# Nanobody mutants against a UspA family protein

The target was a UspA family nucleotide-binding protein from Methanonatronarchaeia.

Target sequence: MKVLAPVRYPILEQGRRTLIKAKEIALENEAELVILYVNLFQDGDDIKKIELRREVERLIDGYPAQYIIKEGFLVEEVILDEIVRQNPDLVVLGKNQESKWKRLLKSLIKTEANRYFPNVEKYIKDRADTEIIVVD

Starting nanobody, numbered sequentially along the chain: QVQLVESGGGLVQAGGSLRLSCVVSGSSISTNSVGWYRQAPGKQRELVAAISIIGRTIYVDSVKGRFTISKDNAKKTVYLQMNSLKPEDTADYFCNLQLFASEEPSVWGQGTQVTVSS

Computed backbone of the complex, before any changes:
């Protein structure tokens, strides 16, 4: 079982609840936990990644996790890209982030009149049963 | 094979305008994001502007209000309209295509030179 949890810096209250929930699910199911750090190209700042990782490790009580840094221009697009690549069984999102992610999916389906790459509609349908856990 | 070709660079007086074009072949720009970058001699390549998959635009502070990024999905072309040009905008300008859900690295064009004279 693989659980994906995206995180942004700084880690605010919803981010903390997302990480704690992801760790609880992973511990209960003896699952692989993947932490996705989303960096935006436009931010330009060198975020102290070691400090971010230490904060996440504290929040998940040292539960073993894979830490992935991924870059892009829009957070929900990076999350969708990583869901495609990781094929997780479960993704934990904040409510605001889940809403943006769903709007992105609808927009991609609507604009795929010419299906160049990937077959996005087919991929989204193949991932339609990926479980999304939403944290308020 | 995905290829990007920039055009529209040249020599222009300070205060002038240029429109750069990035034509993409071998892929769609409706499902990929595109960024414009620049590199002045002796400096690191830096982001200037980008347009996300769903059409959200991003600008760095130094070009906000002067530069506009747009795209035409049917023509597979991304534009950078550069107004109120300054000598410090002098650089090679490159477009970059971020491939969605791909193991392949992003694709760069060969660049187009912009020179702004005082």
């Amino acid at each position: 079982m693989k659980v994906l949890a995206p995180v942004r810096y700084p880690i605010l209250e919803q981010g903390r609840r997302t990480l704690i929930k992801a760790k609880e699910i992973a511990l209960e199911n003896e699952a692989e936990l993947v932490i996705l750090y989303v960096n935006l190209f436009q931010d330009g700042d060198d975020i102290k990644k070691i400090e971010l990782r230490r904060e996440v490790e504290r929040l998940i009580d040292g539960y073993p996790a894979q830490y992935i840094i991924k870059e892009g221009f829009l957070v929900e697009e990076v999350i969708l890209d990583e869901i495609v690549r990781q094929n997780p069984d479960l993704v934990v999102l904040g409510k605001n982030q889940e809403s943006k992610w769903k709007r992105l999916l609808k927009s991609l389906i609507k604009t795929e009149a010419n299906r160049y790459f990937p077959n996005v509609e087919k991929y989204i349908k193949d991932r339609a049963d990926t479980e999304i856990i939403v944290v308020d | 094979q995905v290829q990007l070709v920039e055009s529209g660079g040249g020599l222009v007086q300070a205060g002038g305008s240029l429109r750069l074009s990035c034509v993409v072949s071998g892929s769609s720009i409706s499902t990929n994001s595109v960024g414009w970058y620049r590199q002045a001699p002796g400096k690191q390549r830096e982001l200037v502007a980008a347009i996300s998959i769903i059409g959200r635009t991003i600008y760095v502070d130094s070009v906000k209000g002067r530069f506009t990024i747009s795209k035409d999905n049917a023509k597979k072309t991304v534009y950078l309209q550069m107004n109120s040009l300054k000598p410090e905008d002098t650089a090679d300008y490159f477009c970059n295509l971020q491939l969605f859900a791909s193991e392949e690295p992003s694709v760069w064009g060969q660049g187009t030179q912009v020179t702004v004279s005082s």

All structures and binding effects described here were predicted by computation, and none was measured.

## 1. I58V

Binder Ile58, in CDR2, rested against target Gln42. Shortening it to valine was predicted to be deleterious, so the starting design remained the incumbent. Val58 still reached Gln42, and the contacts offered no clear explanation.

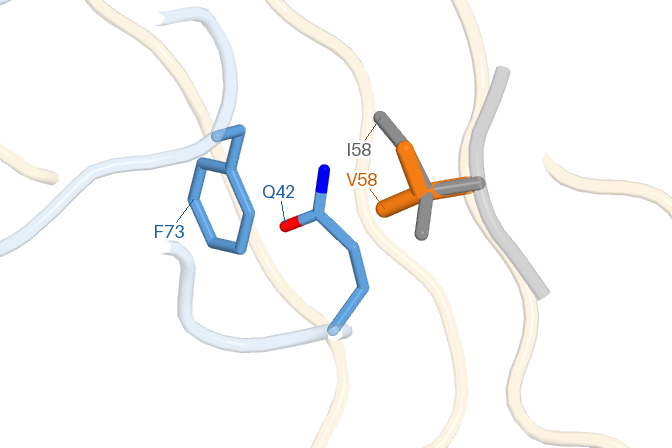
I58V beside target Gln42 and Phe73, with the old side chain gray, the new one orange and target residues blue, as in all close-ups. The close-ups each come from a single predicted structure, whose polar contacts are dashed; the discussion ignores those that don't recur across predictions.

## 2. G35Y

Gly35 in CDR1 only grazed target Phe73. With tyrosine there, the mutant was a much poorer predicted binder. It could not be placed reliably on the target, perhaps because a ring did not fit where there had been no side chain.

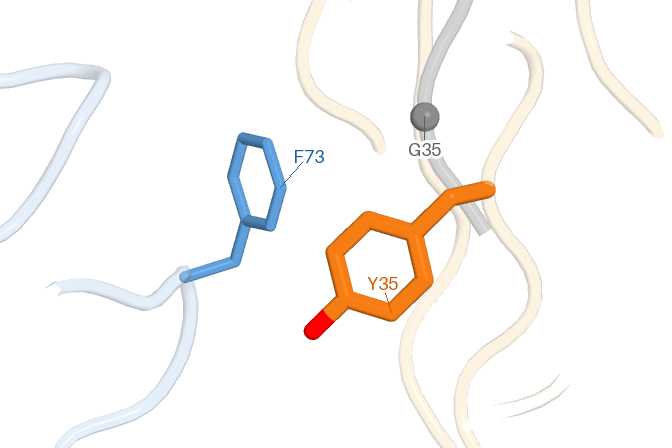
G35Y near target Phe73.

## 3. S52E and Q98W

CDR2 Ser52 touched target Leu74 and hydrogen-bonded to Glu77, while CDR3 Gln98 lay against target Phe41. Substituting glutamate and tryptophan, respectively, was predicted to be strongly deleterious. No dependable complex emerged. Repulsion between Glu52 and target Glu77, the bulk of Trp98, or both could have been responsible.

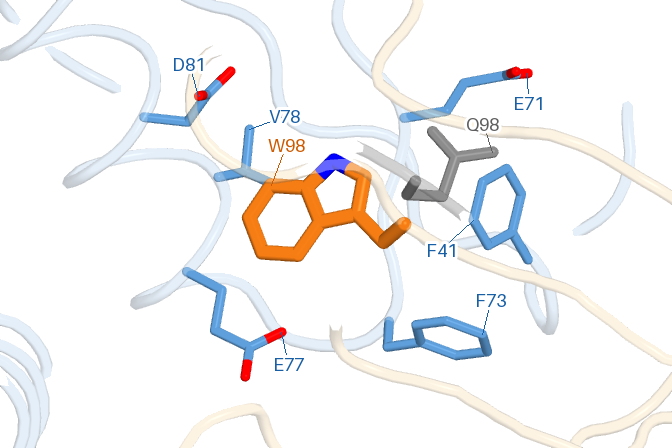
Q98W among target Phe41, Glu71, Phe73, Glu77, Val78 and Asp81.

## 4. S30Y and S52T

Ser30 in CDR1, which had no stable target contact, became tyrosine, and Ser52, beside target Leu74 and Glu77, became threonine. This mutant was a better predicted binder and became the incumbent. Tyr30 reached target Glu112 and Tyr116, and Thr52 kept the Glu77 hydrogen bond without the Leu74 contact. Binder Ile54 gained target Ser107, while framework Leu47 lost target Phe41. The ring plausibly added buried surface, though neither mutation was tested alone.

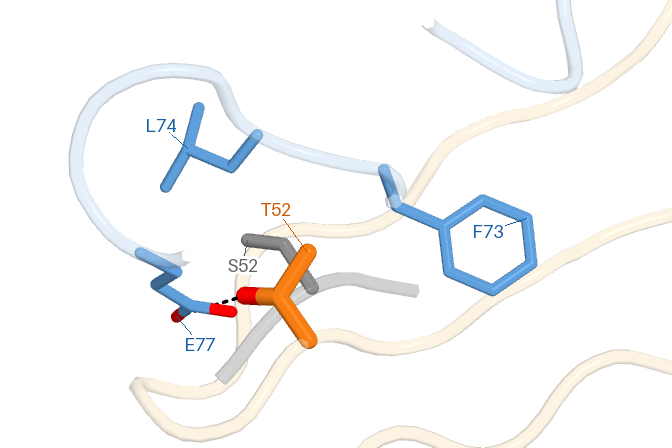
S52T beside target Phe73, Leu74 and Glu77.

## 5. I54V

The side chain of CDR2 Ile54 met target Leu74, Leu104, Ser107 and Leu108, and its backbone hydrogen-bonded to Glu77. Valine was predicted to be neutral and was not adopted. It gave up only Leu74, suggesting that a smaller branched hydrophobe could serve most of this patch.

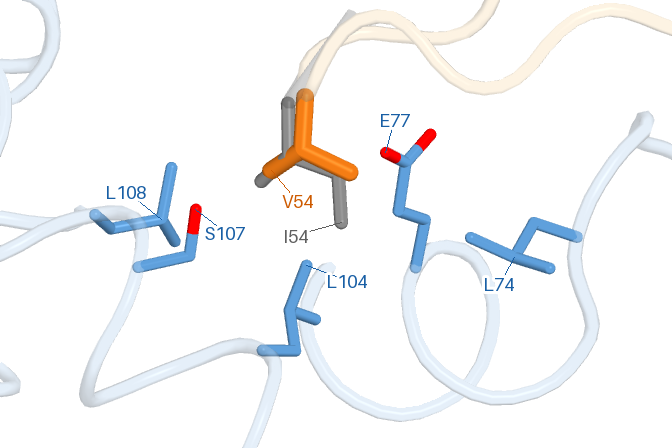
I54V among target Leu74, Glu77, Leu104, Ser107 and Leu108.

## 6. V34A and R56N

CDR1 Val34 brushed target Phe73, while CDR2 Arg56 lay against target Leu74 and formed a salt bridge with Glu76. Changing them to alanine and asparagine was predicted to be beneficial, and both were carried forward. Ala34 still brushed Phe73, Asn56 only skimmed Leu74, and binder Thr52 gained contact with Leu74. The salt bridge thus appeared dispensable. Smaller side chains may have let the loops settle closer, but the credit could not be divided.

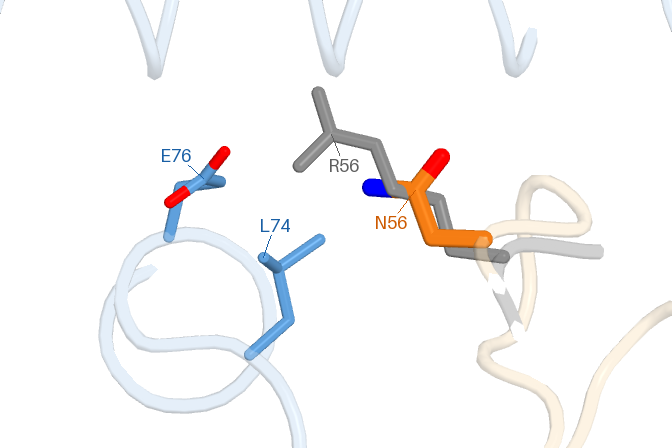
R56N beside target Leu74 and Glu76.

## 7. S28L and A50V

Ser28 in CDR1 touched target Tyr116, and Ala50 in CDR2 sat against target Phe73. Enlarging them to leucine and valine produced a far poorer predicted binder. Its position on the target was uncertain. Crowding at either site was possible, since both small residues were already in contact.

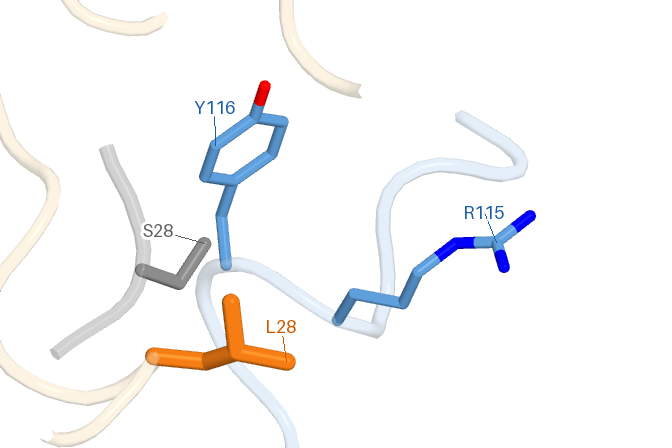
S28L near target Arg115 and Tyr116.

## 8. S28I and S33R

Ser28, against target Tyr116, became isoleucine, and CDR1 Ser33, lightly touching target Phe73 and Glu77, became arginine. The prediction for the pair was strongly deleterious. Arg33 met Glu77 and formed a salt bridge with target Asp81, but Ile28 left Tyr116 and only grazed target Pro118. Binder Thr52 also lost target Phe73, and Ile54 lost target Leu74. The new charge pair apparently could not offset the disturbed packing.

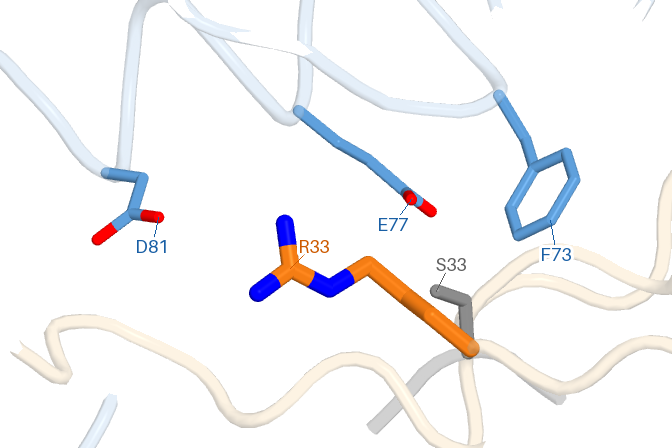
S33R with target Phe73, Glu77 and Asp81.

## 9. Y30V and S102D

Tyr30 now made only slight contact with target Glu112 and Ala113, as did CDR3 Ser102 with target Arg85. Replacing them with valine and aspartate was predicted to be neutral, leaving the incumbent in place. Val30 nestled against target Ala113, Tyr116 and Phe117, and Asp102 hydrogen-bonded to Arg85 through its backbone. Both mutations may have mattered little, or their effects may have cancelled.

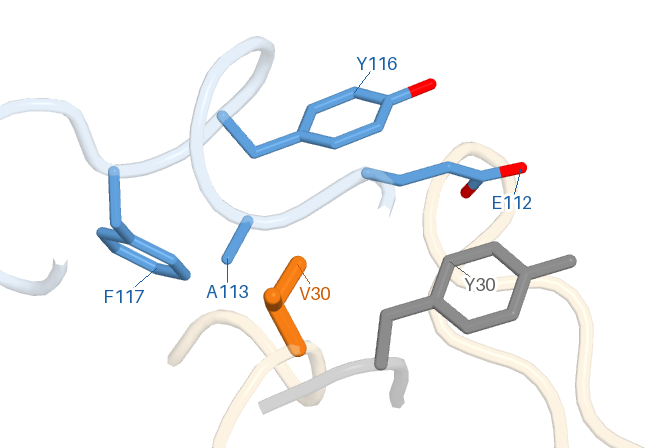
Y30V beside target Glu112, Ala113, Tyr116 and Phe117.

## 10. F100Q

CDR3 Phe100 lay across Leu80, Asp81 and Val84 on a target helix. The glutamine mutant was a much poorer predicted binder and had no trustworthy bound structure. A flexible polar side chain was probably unable to replace the ring on this largely hydrophobic surface.

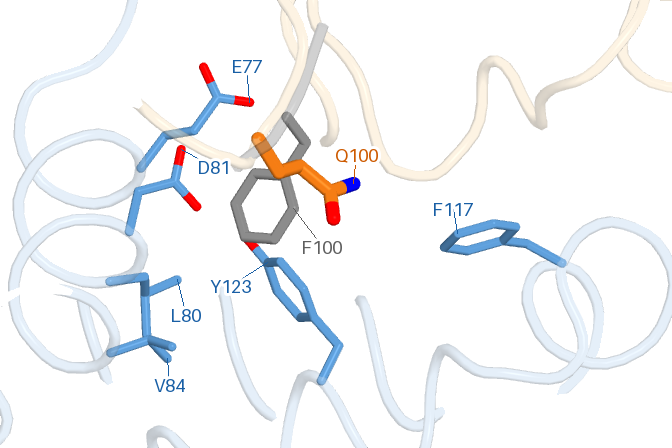
F100Q amid target Glu77, Leu80, Asp81, Val84, Phe117 and Tyr123.

## 11. S102N

Ser102, in glancing contact with target Arg85, was changed to asparagine. This was predicted to be highly deleterious. Asn102 made a backbone hydrogen bond to Arg85, and binder Ile54 lost target Ser107, changes too modest to explain so large a penalty.

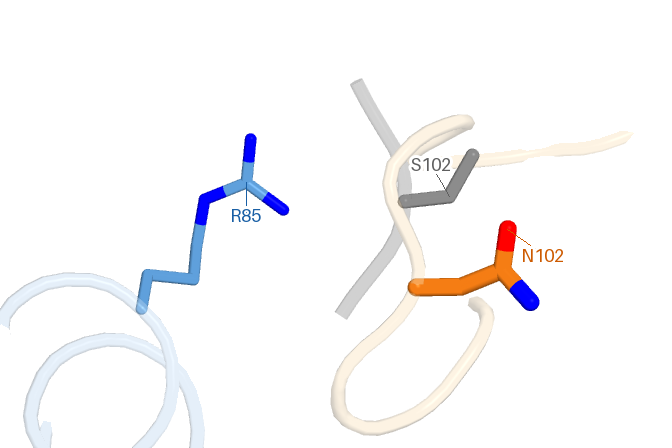
S102N beside target Arg85.

## 12. S33T and S102Q

Threonine replaced Ser33, at the edge of target Phe73 and Glu77, and glutamine replaced Ser102, near target Arg85. The result was a far poorer predicted binder. Thr33 pressed against Phe73, and Gln102 made the same backbone bond as Asp102 and Asn102, so that bond did not distinguish the outcomes. Aspartate's charge may have suited Arg85 better than either amide, although no salt bridge had appeared and Thr33 could also have contributed here.

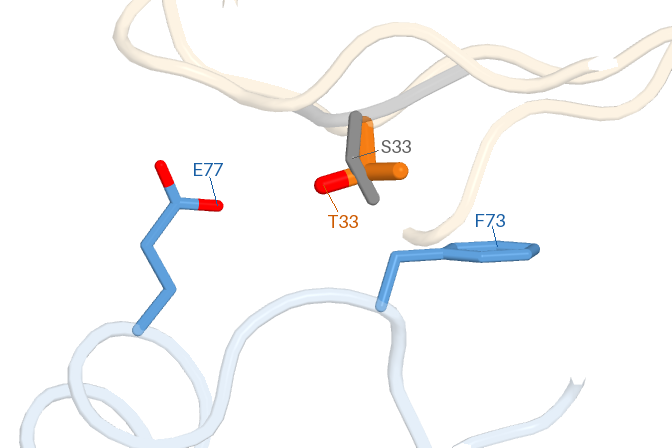
S33T beside target Phe73 and Glu77.

## 13. T31L

CDR1 Thr31 touched target Ala113 and Phe117. Leucine was predicted to be strongly beneficial, and this mutant became the incumbent. Leu31 fitted among target Leu108, Phe117 and Tyr123. Its neighbours gained too: binder Ser28 hydrogen-bonded to the backbone of target Tyr116, and binder Tyr30 both touched Leu108 and hydrogen-bonded to its backbone. The longer nonpolar side chain probably filled a hydrophobic pocket and seated the whole loop.

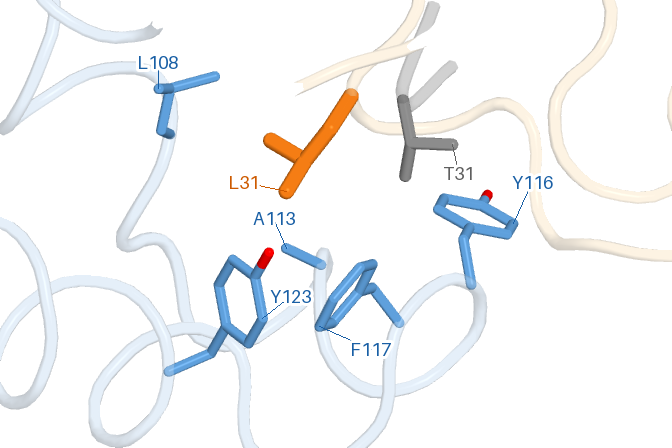
T31L among target Leu108, Ala113, Tyr116, Phe117 and Tyr123.

## 14. L31T and T52S

Leu31, among target Leu108, Phe117 and Tyr123, reverted to threonine, and Thr52, against target Phe73 and Leu74, reverted to serine. The mutant was a much poorer predicted binder. Ser52 traded Phe73 for a hydrogen bond to target Glu77, and binder Phe100 gained Phe117. However, Thr31 retreated to target Ala113 and Phe117, and the recent gains at Ser28 and Tyr30 vanished. Given the previous mutant, losing leucine was the likely main cause.

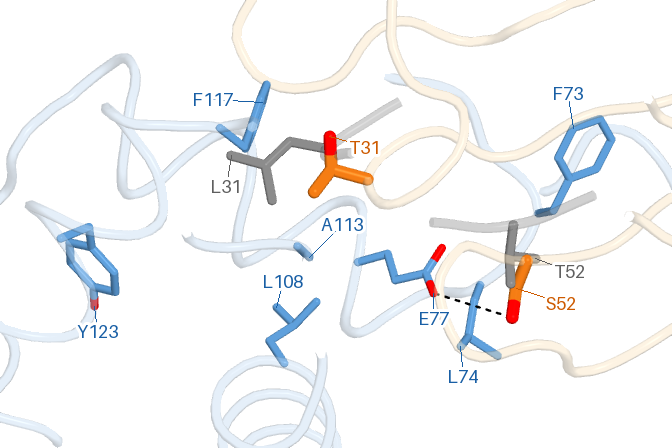
L31T and T52S with target Phe73, Leu74, Glu77, Leu108, Ala113, Phe117 and Tyr123.

## 15. N56A

Asn56 made only marginal contact with target Leu74. Trimming it to alanine was predicted to be deleterious. Ala56 had no lasting contact, and although binder Thr52 regained its bond to target Glu77, Tyr30 and Leu31 both slipped off target Leu108, and Tyr30 off Val120. Asparagine may have helped indirectly, by shaping CDR2 and the binder's orientation.

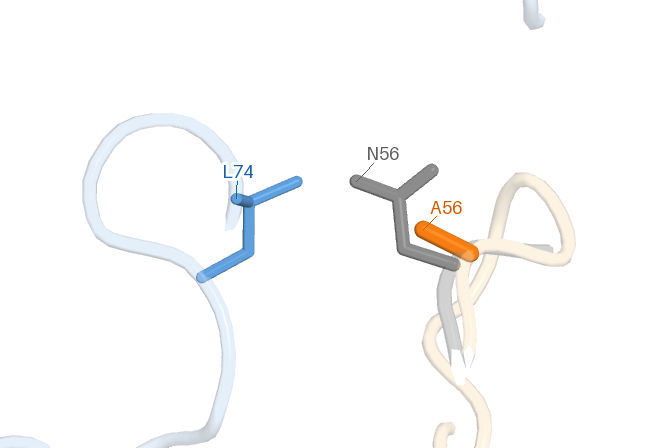
N56A near target Leu74.

## 16. F100A and A101P

Phe100 covered target Leu80, Asp81, Val84 and Tyr123, while Ala101 touched Val84 and hydrogen-bonded to Asp81 through its backbone. Alanine at 100 with proline at 101 gave a far poorer predicted binder. Both new residues touched only Asp81, Ala100 faintly. Binder Thr52 gained a bond to target Glu77, but Ser28 and Tyr30 lost their hydrogen bonds. Either mutation could have hurt, since alanine removed the ring and proline has no backbone NH to donate.

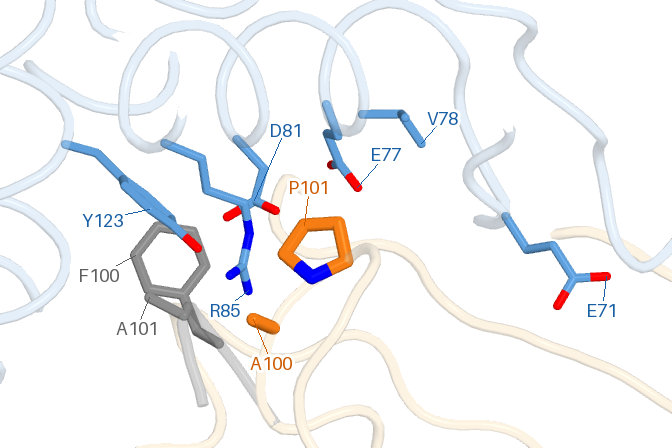
F100A and A101P near target Glu71, Glu77, Val78, Asp81, Arg85 and Tyr123, with the old binder overlaid on the new pose.

## 17. A101Q

Ala101, backbone-bonded to target Asp81 and touching Val84, became glutamine. The mutation was predicted to be deleterious. Gln101 kept those contacts and added hydrogen bonds to Asp81, yet binder Ser28 lost its bond to target Tyr116, and Tyr30 lost its hold on target Leu108. Accommodating the longer side chain may have shifted the binder at CDR1's expense.

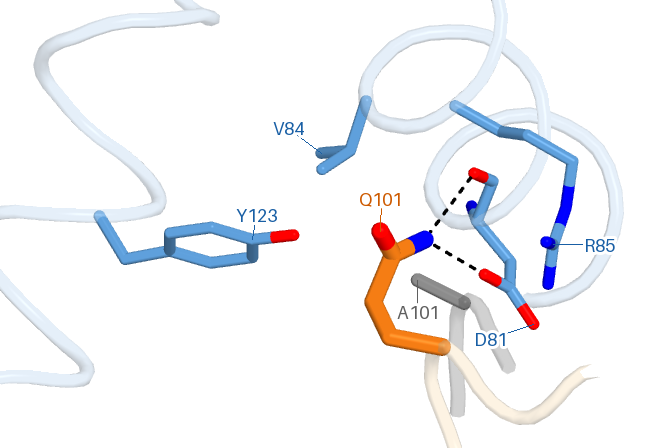
A101Q with target Asp81, Val84, Arg85 and Tyr123.

## 18. Y30H

Tyr30 hydrogen-bonded to the backbone of target Leu108 and lay against Leu108, Ala113, Tyr116, Phe117 and Val120. Histidine made the mutant a poorer predicted binder. His30 merely brushed Phe117 and Val120, binder Ser28 lost its hydrogen bond, and Leu31 lost target Leu108 and Tyr123. The shorter, more polar ring probably suited this nonpolar surface less well. Valine had been tolerated, but only alongside S102D and before Leu31 reseated the loop.

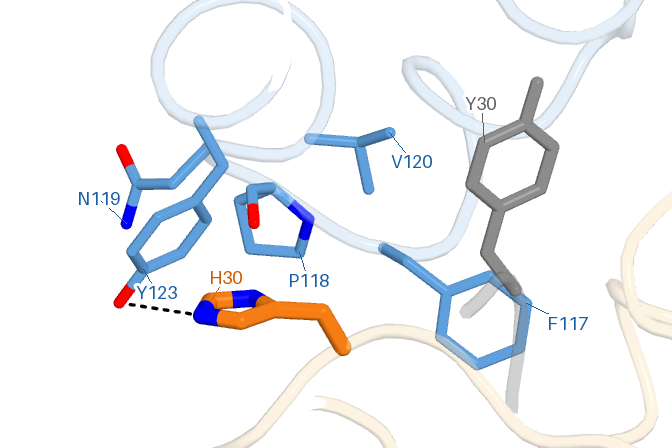
Y30H near target Phe117, Pro118, Asn119, Val120 and Tyr123, with the old binder overlaid on the new pose.

## The final design and what the target favored

The best design was the incumbent from mutant 13, carrying S30Y, T31L, V34A, S52T and R56N. It was a far better predicted binder than the start, with a confidently modelled interface.

Final sequence: QVQLVESGGGLVQAGGSLRLSCVVSGSSIYLNSAGWYRQAPGKQRELVAAITIIGNTIYVDSVKGRFTISKDNAKKTVYLQMNSLKPEDTADYFCNLQLFASEEPSVWGQGTQVTVSS

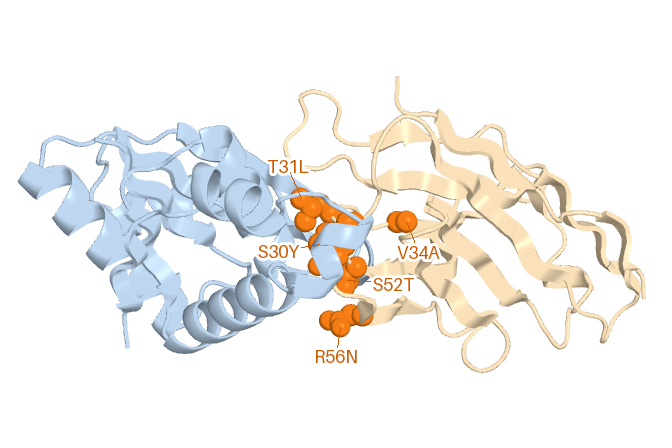
The final complex, with the target pale blue, the binder pale orange and side chains that differ from the start as orange spheres.

Above all, the predictions favored hydrophobic packing. Binder position 31 preferred leucine among target Leu108, Phe117 and Tyr123, with tyrosine beside it at 30. Position 100 favored its aromatic ring over target Leu80 and Val84, and 101 did best as alanine, with its backbone free to bond to target Asp81.

In CDR2, the favored arrangement held the backbones of 53 and 54 against target Glu77, with a branched hydrophobe at 54. Isoleucine outperformed valine at 58, asparagine outperformed alanine at 56, and threonine at 52 was retained without an isolated test.

The predictions argued against tyrosine at 35 and asparagine at 102. Larger residues at 28, 33, 50 and 98 also fared badly, though only in paired mutations. Extra salt bridges and hydrogen bonds were poor trades whenever packing elsewhere suffered, so the main thing to avoid was any mutation that loosened CDR1 from target Leu108 and Tyr116.